Interviewer: The binder, an antibody Fv, covers a surface made mostly of loops on a 2Fe-2S iron-sulfur cluster binding domain-containing protein from a Bdellovibrionales bacterium. These are the sequences, with residues numbered sequentially along each chain.

Target: MRDKVWVGEATGEKQDCETLTAVINGEKTSIPYDGKSSVLEAFISKGVDAPYSCQSGSCMACLGKVTQGKVYMDELYILSEDNVKAGECLTCQSFPAAKEVVINYDEV

Starting design: VH: EVQLVESGGGLVQPGGSLRLSCAASGFTISDDGIHWVRQAPGKGLEWVGAINADDDKTNYADSVKGRFTISADTSKNTAYLQMNSLRAEDTAVYYCARDDADSAYNYLDYWGQGTLVTVSS VL: DIQMTQSPSSLSASVGDRVTITCRASQVVRTFLAWYQQKPGKAPKLLIYAASSLQSGVPSRFSGSGSGTDFTLTISSLQPEDFATYYCQQSVYARFTFGQGTKVEIK

This is the structural model for those sequences.
């Protein structure tokens, strides 16, 4: 069993996500979560213009800060432990794990 | 030494098709991104699209989406640009360029020499 | 798509002059900004990546600065071989975009 990399709120149980919110250029956009997509895929599928490039964890274009709730990734990818401690995740490789998750793209 | 060599350019009529090749050496294309960038005569650079050969992810500029397809053959270390339904405004020098996956910033560090595509009656 | 607007579109300067080219993005691109030099009949050449990092083999008279939306390429002492067109390019949003270019002519 591989350990996941958890980013965001340290307490609380994993919960099925209902709502994802992106903060981009000072604007909040909330979408319902589909239960299976990465954070990035979910935003793109709903027309949220989130930043990304590689989609494979090899660049920092999709970097975002988890300011509410938590996400997990299968591994660190290009990130360091310092990124994770600062609440930062690669949204192309992240899956939401709280009822409400907020990703702030402006604080990275 | 990293090198990229484009080939397959030429004269084609409107509505026609061409396939460009981007042969890579000195690195493995499955480790990096390959981008196509074009430049119409006397004009600036225009990004066309990209492929990450490792996972089949592609992206295209709106001006070519649905008409152009980027692919890769990792056994030949070569990327391709299939151009269909060509229009006069597709006339340009077409470059391929490397996006080094070890960088975090997606810049294009090596470029080929370019191949000219002319779309004219 | 993100628009990248360069200023000026062209300039003439003397050898030894300090040259400044600006690039403005229509949205925040953080430091995902590169500068390229292109000489007539040649492929573009990477000069600056990550807004301010100098590519290997590029003379130290070239420098880049800025983050967010406003960026500058500076040539501290213009040389005859710097006659070229310069492009900025954002790489944080998947449909990469270039500025329209700045043509630098030596008087």
């Amino acid at each position: 069993m591989r350990d996941k990399v958890w980013v965001g709120e340290a307490t609380g149980e994993k919960q099925d996500c209902e709502t994802l919110t992106a903060v981009i250029n000072g604007e909040k956009t909330s979408i319902p979560y589909d239960g299976k997509s990465s954070v990035l895929e979910a935003f793109i599928s709903k027309g949220v213009d989130a930043p990304y490039s590689c989609q494979s964890g090899s660049c920092m274009a999709c970097l975002g800060k988890v300011t509410q709730g938590k996400v997990y990734m299968d591994e660190l990818y290009i990130l360091s432990e310092d990124n994770v401690k600062a609440g930062e995740c690669l949204t192309c490789q992240s899956f939401p794990a709280a009822k409400e998750v907020v990703i702030n793209y402006d604080e990275v | 030494e990293v090198q990229l060599v484009e080939s397959g350019g030429g004269l084609v009529q409107p509505g026609g098709s061409l396939r460009l090749s981007c042969a890579a050496s000195g690195f493995t294309i499955s480790d990096d991104g390959i981008h196509w960038v074009r430049q119409a005569p006397g004009k600036g650079l225009e990004w066309v699209g990209a492929i990450n050969a490792d996972d089949d992810k592609t992206n295209y500029a709106d001006s070519v989406k649905g008409r152009f397809t980027i692919s890769a053959d990792t056994s030949k270390n070569t990327a391709y640009l299939q151009m269909n339904s060509l229009r006069a405004e597709d006339t340009a020098v077409y470059y391929c360029a490397r996006d080094d996956a070890d960088s975090a910033y997606n810049y294009l560090d090596y470029w080929g020499q370019g191949t000219l595509v002319t779309v004219s009656s | 798509d993100i628009q990248m607007t360069q200023s000026p579109s062209s300039l003439s300067a003397s050898v030894g002059d300090r040259v400044t080219i600006t690039c403005r993005a229509s949205q925040v691109v953080r430091t995902f900004l590169a500068w390229y030099q292109q000489k007539p009949g040649k492929a573009p050449k990477l000069l600056i990546y990550a807004a301010s990092s100098l590519q290997s083999g590029v003379p130290s008279r070239f420098s880049g600065s800025g983050s967010g939306t406003d960026f500058t390429l500076t040539i501290s002492s213009l040389q005859p071989e710097d006659f070229a067109t310069y492009y900025c390019q954002q790489s944080v949003y998947a449909r990469f975009t270039f500025g329209q270019g700045t043509k630098v002519e030596i008087k």

How does the antibody meet that surface?

Designer: The structures and outcomes all come from a prediction model, so real binding may differ. The site centers on the target loop from Ala50 to Ala61. Light CDR-L3 runs along Ala50 to Ser53, and light CDR-L1 covers Met60 and Ala61. Heavy CDR-H2 meets Gln55 and Ser56, while heavy CDR-H3 reaches Ser53, Cys59 and Met60.

Interviewer: Each candidate is built on the working design, the best so far, and compared with it. What does light Ala94Met do?

Designer: Predicted binding is reduced, so the starting design stays. Light Ala94 rests against target Tyr52 and shares a backbone hydrogen bond with it. With methionine, the model cannot place the antibody reliably. The longer side chain may be hard to accommodate among these particular neighbors.

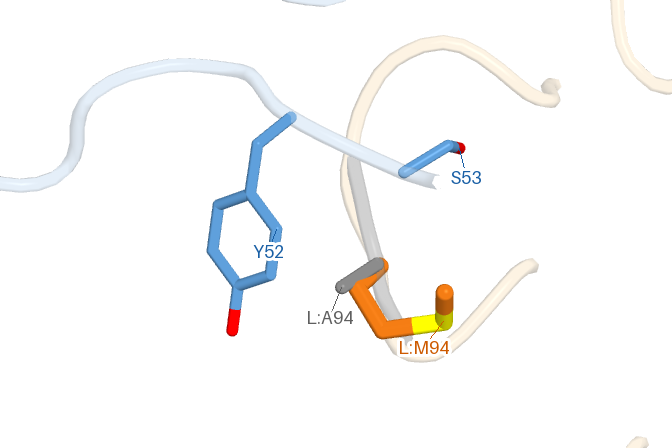
Light Ala94Met beside target Tyr52 and Ser53, with the old side chain gray, the new one orange and target residues blue. In every panel, a dashed line is a polar contact in that particular model; the text counts only contacts that most of the models share.

Interviewer: What about light Tyr93Phe + Ala94Ser?

Designer: Predicted affinity decreases sharply. Light Tyr93 lies against target Ala50 and Pro51, next to the alanine at target Tyr52. The pair removes a hydroxyl from the ring and adds one to the alanine, and no dependable arrangement emerges. Either replacement could be responsible.

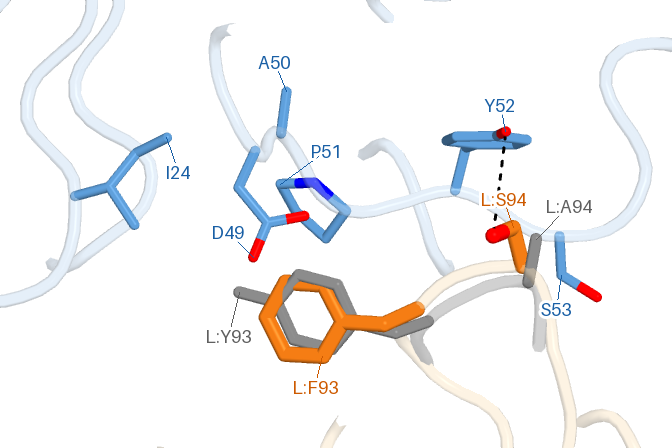
Light Tyr93Phe + Ala94Ser with target Ala50, Pro51, Tyr52 and Ser53.

Interviewer: And heavy Asn106Thr + light Tyr93Phe?

Designer: That is computed to be strongly unfavorable. Heavy Asn106, in CDR-H3, hydrogen bonds to target Ser53 and sits against Cys59. Threonine is shorter and branches near the backbone, which may suit that space poorly, and the binding position becomes uncertain. Light Tyr93Phe appears in both pairs, but its own effect is not isolated.

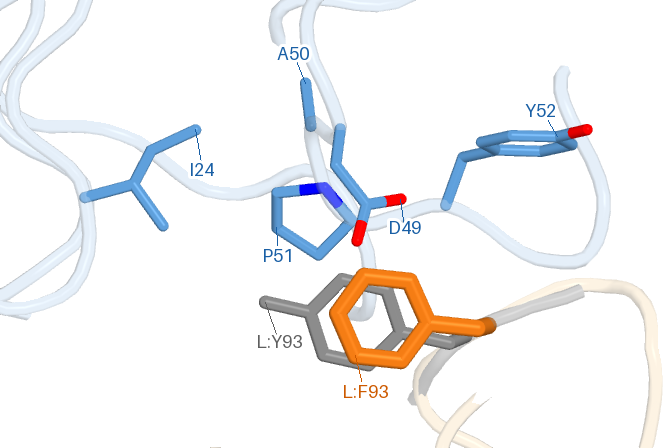
Light Tyr93Phe near target Asp49, Ala50 and Pro51.

Interviewer: How does heavy Ala104Gly + light Phe96Thr fare?

Designer: Predicted binding is greatly reduced. Heavy Ala104 touches target Met60 and bonds to it backbone to backbone, while light Phe96 covers target Ser53. Both side chains shrink, and the model finds no convincing complex. Losing the ring could leave a gap over the serine, though the pair cannot establish that.

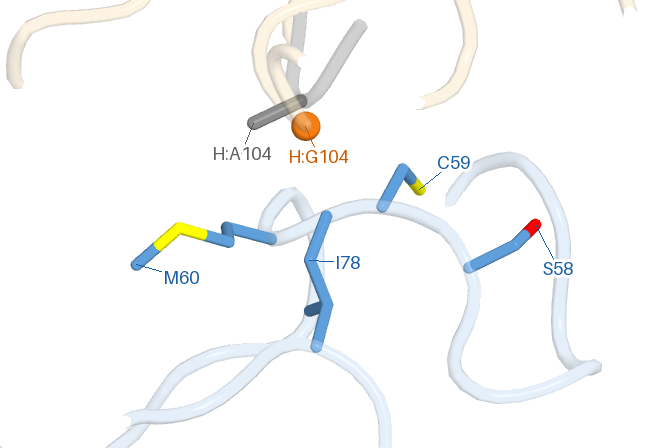
Heavy Ala104Gly beside target Ser58, Cys59 and Met60.

Interviewer: What happens with heavy Gly33Arg + Ala104Gly?

Designer: Predicted affinity increases, and this becomes the working design. Heavy Gly33, in CDR-H1, has no lasting contact with the target. Arginine reaches across to lie against target Cys54 and hydrogen bond to Ser58. Heavy Gly104 gives up the packing against target Met60 but keeps the backbone bond, which needs no side chain. Heavy Asn52 also gains a bond to the target Cys54 backbone. The arginine's reach is a plausible explanation, although the gain belongs to the pair.

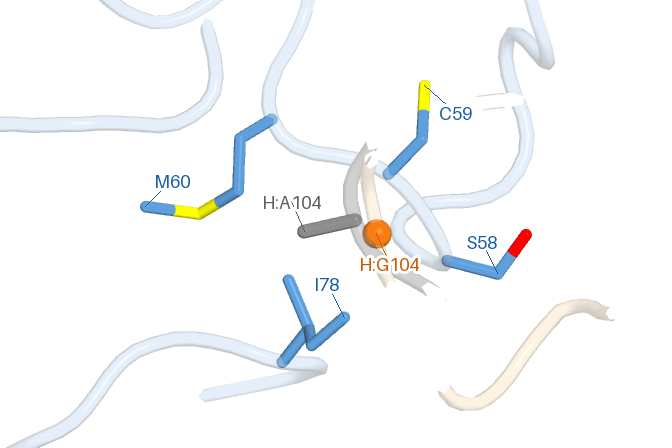
Heavy Ala104Gly with target Ser58, Cys59, Met60 and Ile78.

Interviewer: From there, what does heavy Lys57Tyr + light Tyr93Val do?

Designer: It is computed to be very unfavorable. In the working design, heavy Lys57 lies along target Gln55 and hydrogen bonds to its backbone. Tyrosine lacks that flexible, charged tip, and valine offers target Ala50 and Pro51 much less surface than a ring. Either might explain why the model no longer settles on a placement.

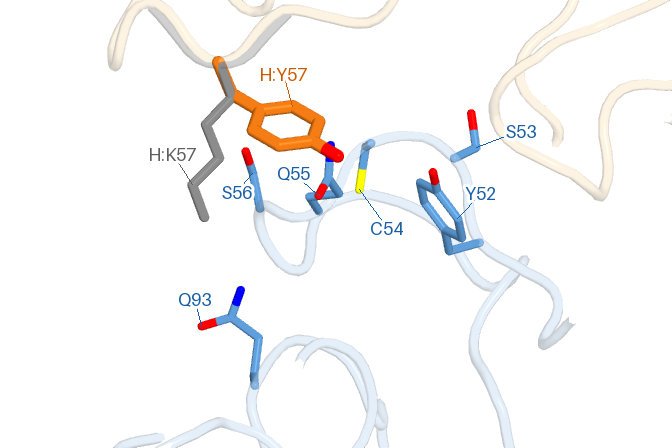
Heavy Lys57Tyr, laid onto the earlier design's pose, near target Cys54, Gln55 and Ser56.

Interviewer: What about heavy Asn106Tyr?

Designer: Predicted affinity falls steeply. The compact amide between target Ser53 and Cys59 gives way to a large ring, and the complex is no longer predicted with confidence. I infer that there is too little room for it.

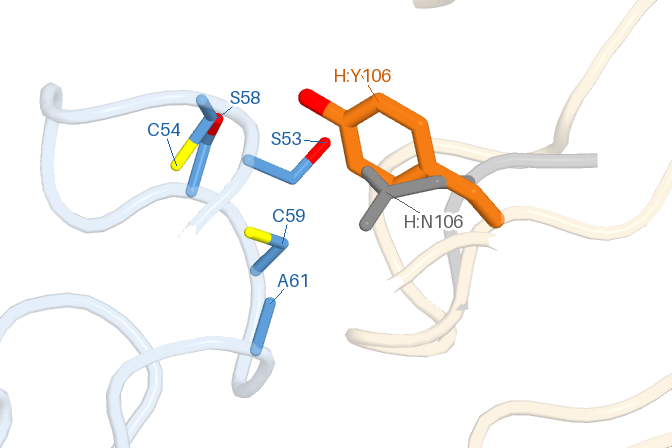
Heavy Asn106Tyr among target Ser53, Cys54, Cys59 and Ala61.

Interviewer: And light Tyr93Trp?

Designer: Predicted binding is essentially unchanged, so tyrosine stays. Tryptophan covers the same target residues, Ala50 and Pro51. A broad aromatic face seems to suit this nonpolar patch, but the larger ring finds no new partner.

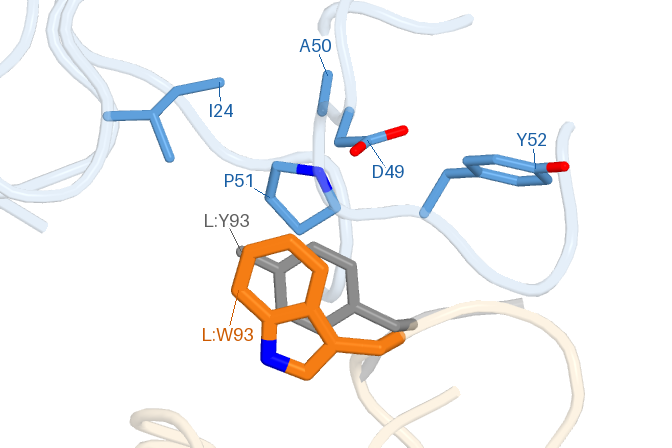
Light Tyr93Trp beside target Ala50 and Pro51.

Interviewer: How does heavy Asn59Trp turn out?

Designer: Predicted binding is much reduced. In the working design, heavy Asn59 of CDR-H2 hydrogen bonds to target Gln55 and the backbone of Ser53. An amide can both donate and accept hydrogen bonds, whereas tryptophan's bulky ring has only a donor. That mismatch may be why the antibody's position becomes unclear.

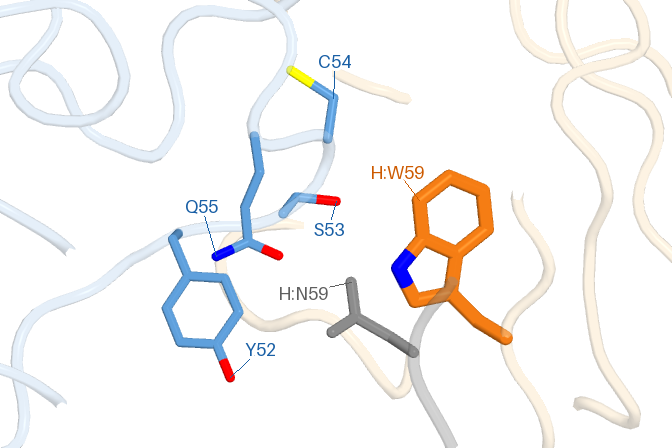
Heavy Asn59Trp near target Tyr52, Ser53 and Gln55.

Interviewer: What does heavy Asn106Asp do?

Designer: Predicted affinity decreases. Aspartate keeps the hydrogen bond to target Ser53 and the contact with Cys59, and it also presses against the serine, so the contacts do not explain the decline. Its shape is nearly that of asparagine, which suggests a cost for burying negative charge here.

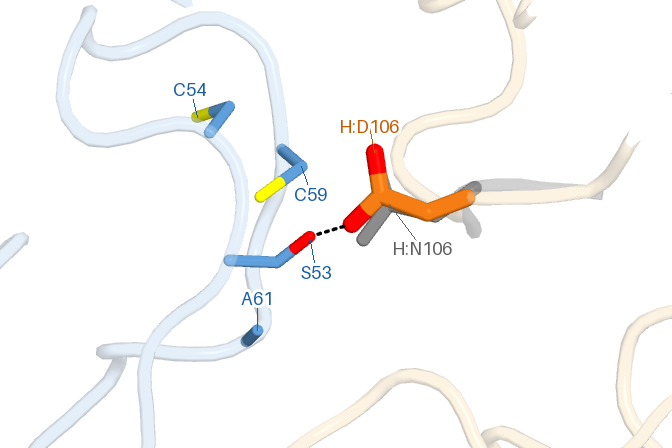
Heavy Asn106Asp with target Ser53, Cys54 and Cys59.

Interviewer: What about heavy Asn106Gly + light Ser91Leu?

Designer: The pair is computed to be highly unfavorable, with no reliable placement. Glycine removes the side chain that meets target Ser53 and Cys59. Light Ser91 only grazes target Ser53 and Ala61, and leucine adds bulk there. A cavity, crowding or both could be responsible.

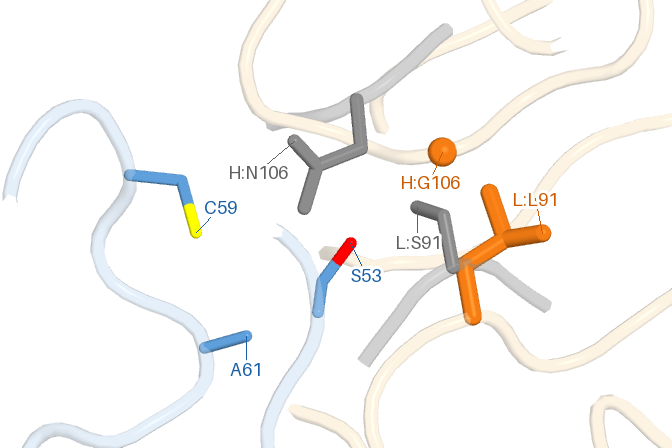
Heavy Asn106Gly + light Ser91Leu around target Ser53, Cys59 and Ala61.

Interviewer: And light Val92Met + Ala94Met?

Designer: Predicted binding is improved, and both replacements enter the working design. Light Val92 touches target Ala61, whereas methionine lies against Pro51. Light Met94 keeps the contact with target Tyr52 and extends to Ser53. Both positions retain their backbone bonds to target Tyr52, and heavy Asn106 now also nestles against target Ser53. Flexible, nonpolar side chains appear to mold to this stretch. Light Ala94Met alone is unfavorable in the starting design, so its effect may depend on light Met92 or the heavy replacements now present.

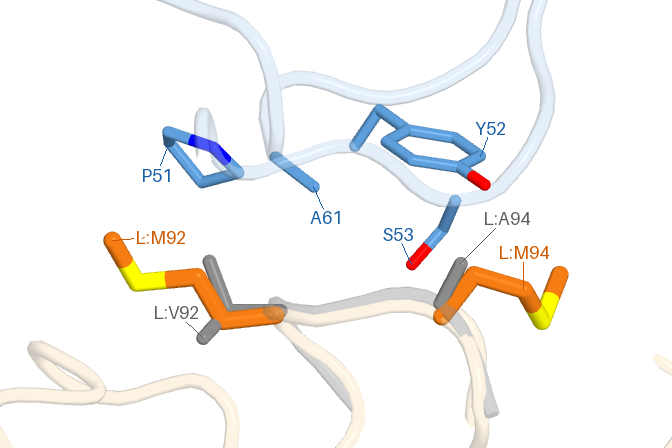
Light Val92Met + Ala94Met along target Pro51, Tyr52, Ser53 and Ala61.

Interviewer: What happens with light Met92Pro + Phe96Glu?

Designer: Predicted affinity drops substantially. Proline keeps the backbone bond to target Tyr52 but loses Pro51, and glutamate makes no consistent contact where the ring covered target Ser53. Light Met94 loses both its bond and its packing with target Tyr52. Heavy Asn52 trades the target Cys54 backbone for Ser56, heavy Asp55 also bonds to that serine, and heavy Arg33 gains the target Ser58 backbone. These new bonds apparently cannot offset the loosened CDR-L3.

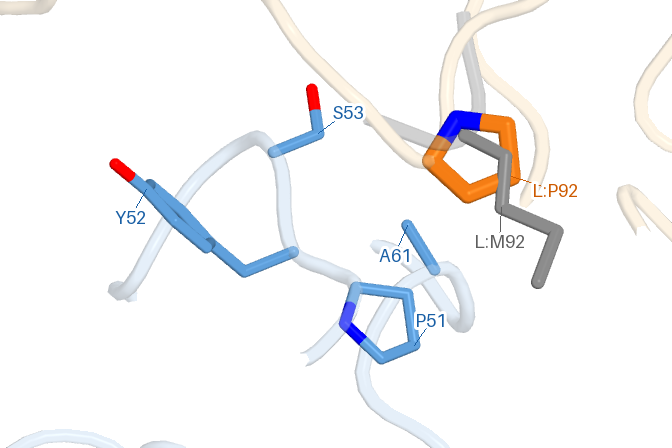
Light Met92Pro beside target Pro51, Tyr52, Ser53 and Ala61.

Interviewer: How about light Met92Gln + Phe96Tyr?

Designer: Predicted binding stays about level, and the working design is kept. Glutamine preserves the contacts with target Pro51 and Tyr52 and adds a hydrogen bond to the Ala61 backbone. Tyrosine still covers target Ser53. The backbones of heavy Ala101 and Gly104 gain bonds to target Ser58, but heavy Lys57 loses its bond to target Gln55, and light Arg30 its bond to target Ala61. The gains and losses seem to cancel.

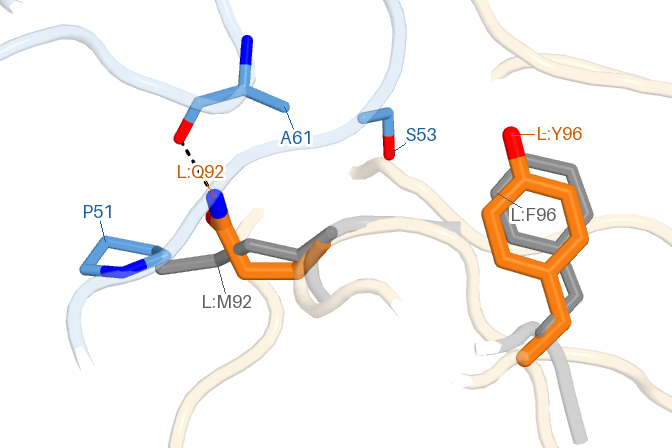
Light Met92Gln + Phe96Tyr with target Pro51, Ser53 and Ala61.

Interviewer: What does heavy Arg33Met + Lys57Ser do?

Designer: It is computed to be unfavorable. Methionine merely brushes target Ser53 and Cys54, without arginine's bond to Ser58, and serine appears too short to hold target Gln55. Heavy Asn52 also loses its bond to target Cys54, and heavy Asn59 its bond to target Gln55. The long, basic side chains may support this polar network, though their shares cannot be separated.

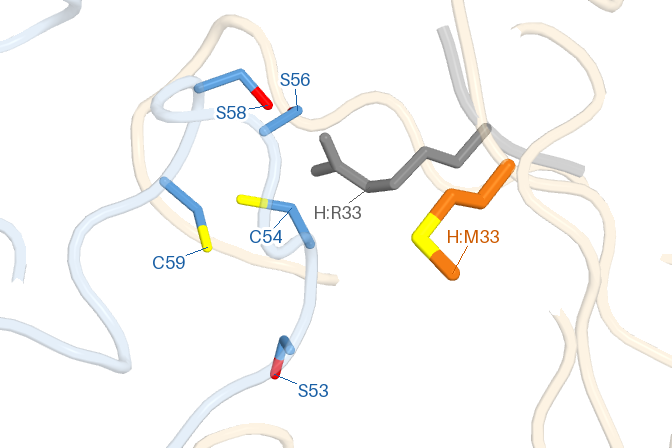
Heavy Arg33Met near target Ser53, Cys54 and Ser58.

Interviewer: And light Phe96Trp?

Designer: Predicted affinity increases, so tryptophan joins the working design. Phenylalanine can only rest against target Ser53, whereas tryptophan hydrogen bonds to it. Heavy Asn106 loses its own bond to that serine, so the serine changes partners. A ring that supplies both bulk and a donor seems the better match.

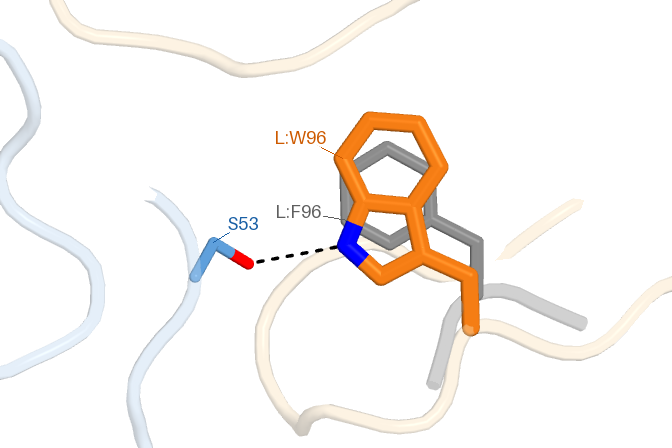
Light Phe96Trp beside target Ser53.

Interviewer: What about heavy Lys57Ser + light Tyr93Arg?

Designer: Predicted binding is markedly reduced. Light Arg93 forms a salt bridge with target Asp49, bonds to its backbone and still touches Pro51, but gives up Ala50. Heavy Ser57 again loses hold of target Gln55, as does heavy Asn59. The salt bridge does not rescue the pair, perhaps because water competes for those charges.

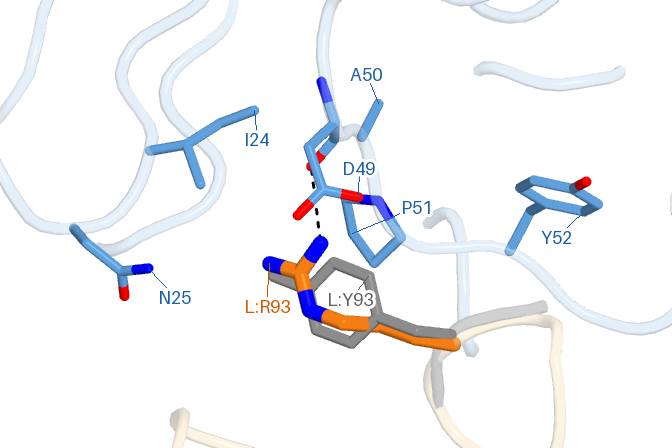
Light Tyr93Arg with target Asp49, Ala50 and Pro51.

Interviewer: Which design comes out best overall?

Designer: The one with heavy Gly33Arg + Ala104Gly and light Val92Met + Ala94Met + Phe96Trp. Its predicted binding is greatly improved over the start, and its interface is modelled with confidence.

Final design: VH: EVQLVESGGGLVQPGGSLRLSCAASGFTISDDRIHWVRQAPGKGLEWVGAINADDDKTNYADSVKGRFTISADTSKNTAYLQMNSLRAEDTAVYYCARDDADSGYNYLDYWGQGTLVTVSS VL: DIQMTQSPSSLSASVGDRVTITCRASQVVRTFLAWYQQKPGKAPKLLIYAASSLQSGVPSRFSGSGSGTDFTLTISSLQPEDFATYYCQQSMYMRWTFGQGTKVEIK

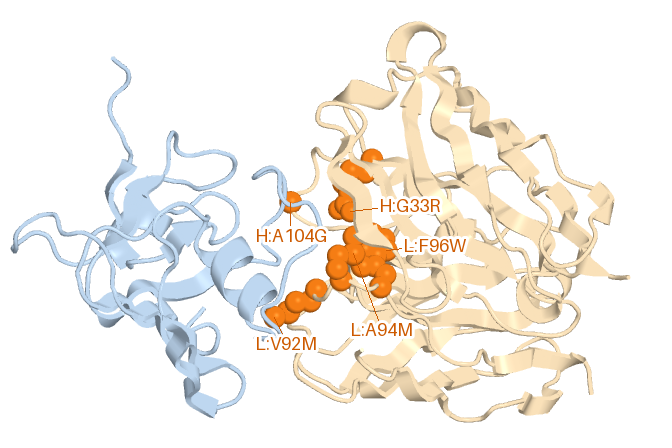
The whole final complex, with the target pale blue, the binder pale orange and the side chains that differ from the start as orange spheres.

Interviewer: So what does this target want from a binder?

Designer: The predictions favor a light CDR-L3 that follows target Ala50 to Ser53. Light positions 92 and 94 bond to target Tyr52 through their backbones, and methionines there work as a pair. Light 93 suits tyrosine or tryptophan over target Ala50 and Pro51, and light 96 does best with tryptophan bonding to target Ser53. Light Arg30 and Phe32, which no candidate varies, hold target Met60 and Ala61.

On the heavy chain, the predictions favor long, basic side chains at 33 and 57, against target Cys54 and Gln55, supported by the amides of Asn52 and Asn59. Glycine suffices for the backbone bond from heavy 104 to target Met60, and heavy 106 prefers compact, neutral asparagine beside target Cys59.

They argue against large rings at heavy 59 or 106 and negative charge at heavy 106. With less certainty, since the evidence comes from pairs, they also discourage shortening heavy Lys57 or giving up the aromatic rings at light 93 and 96.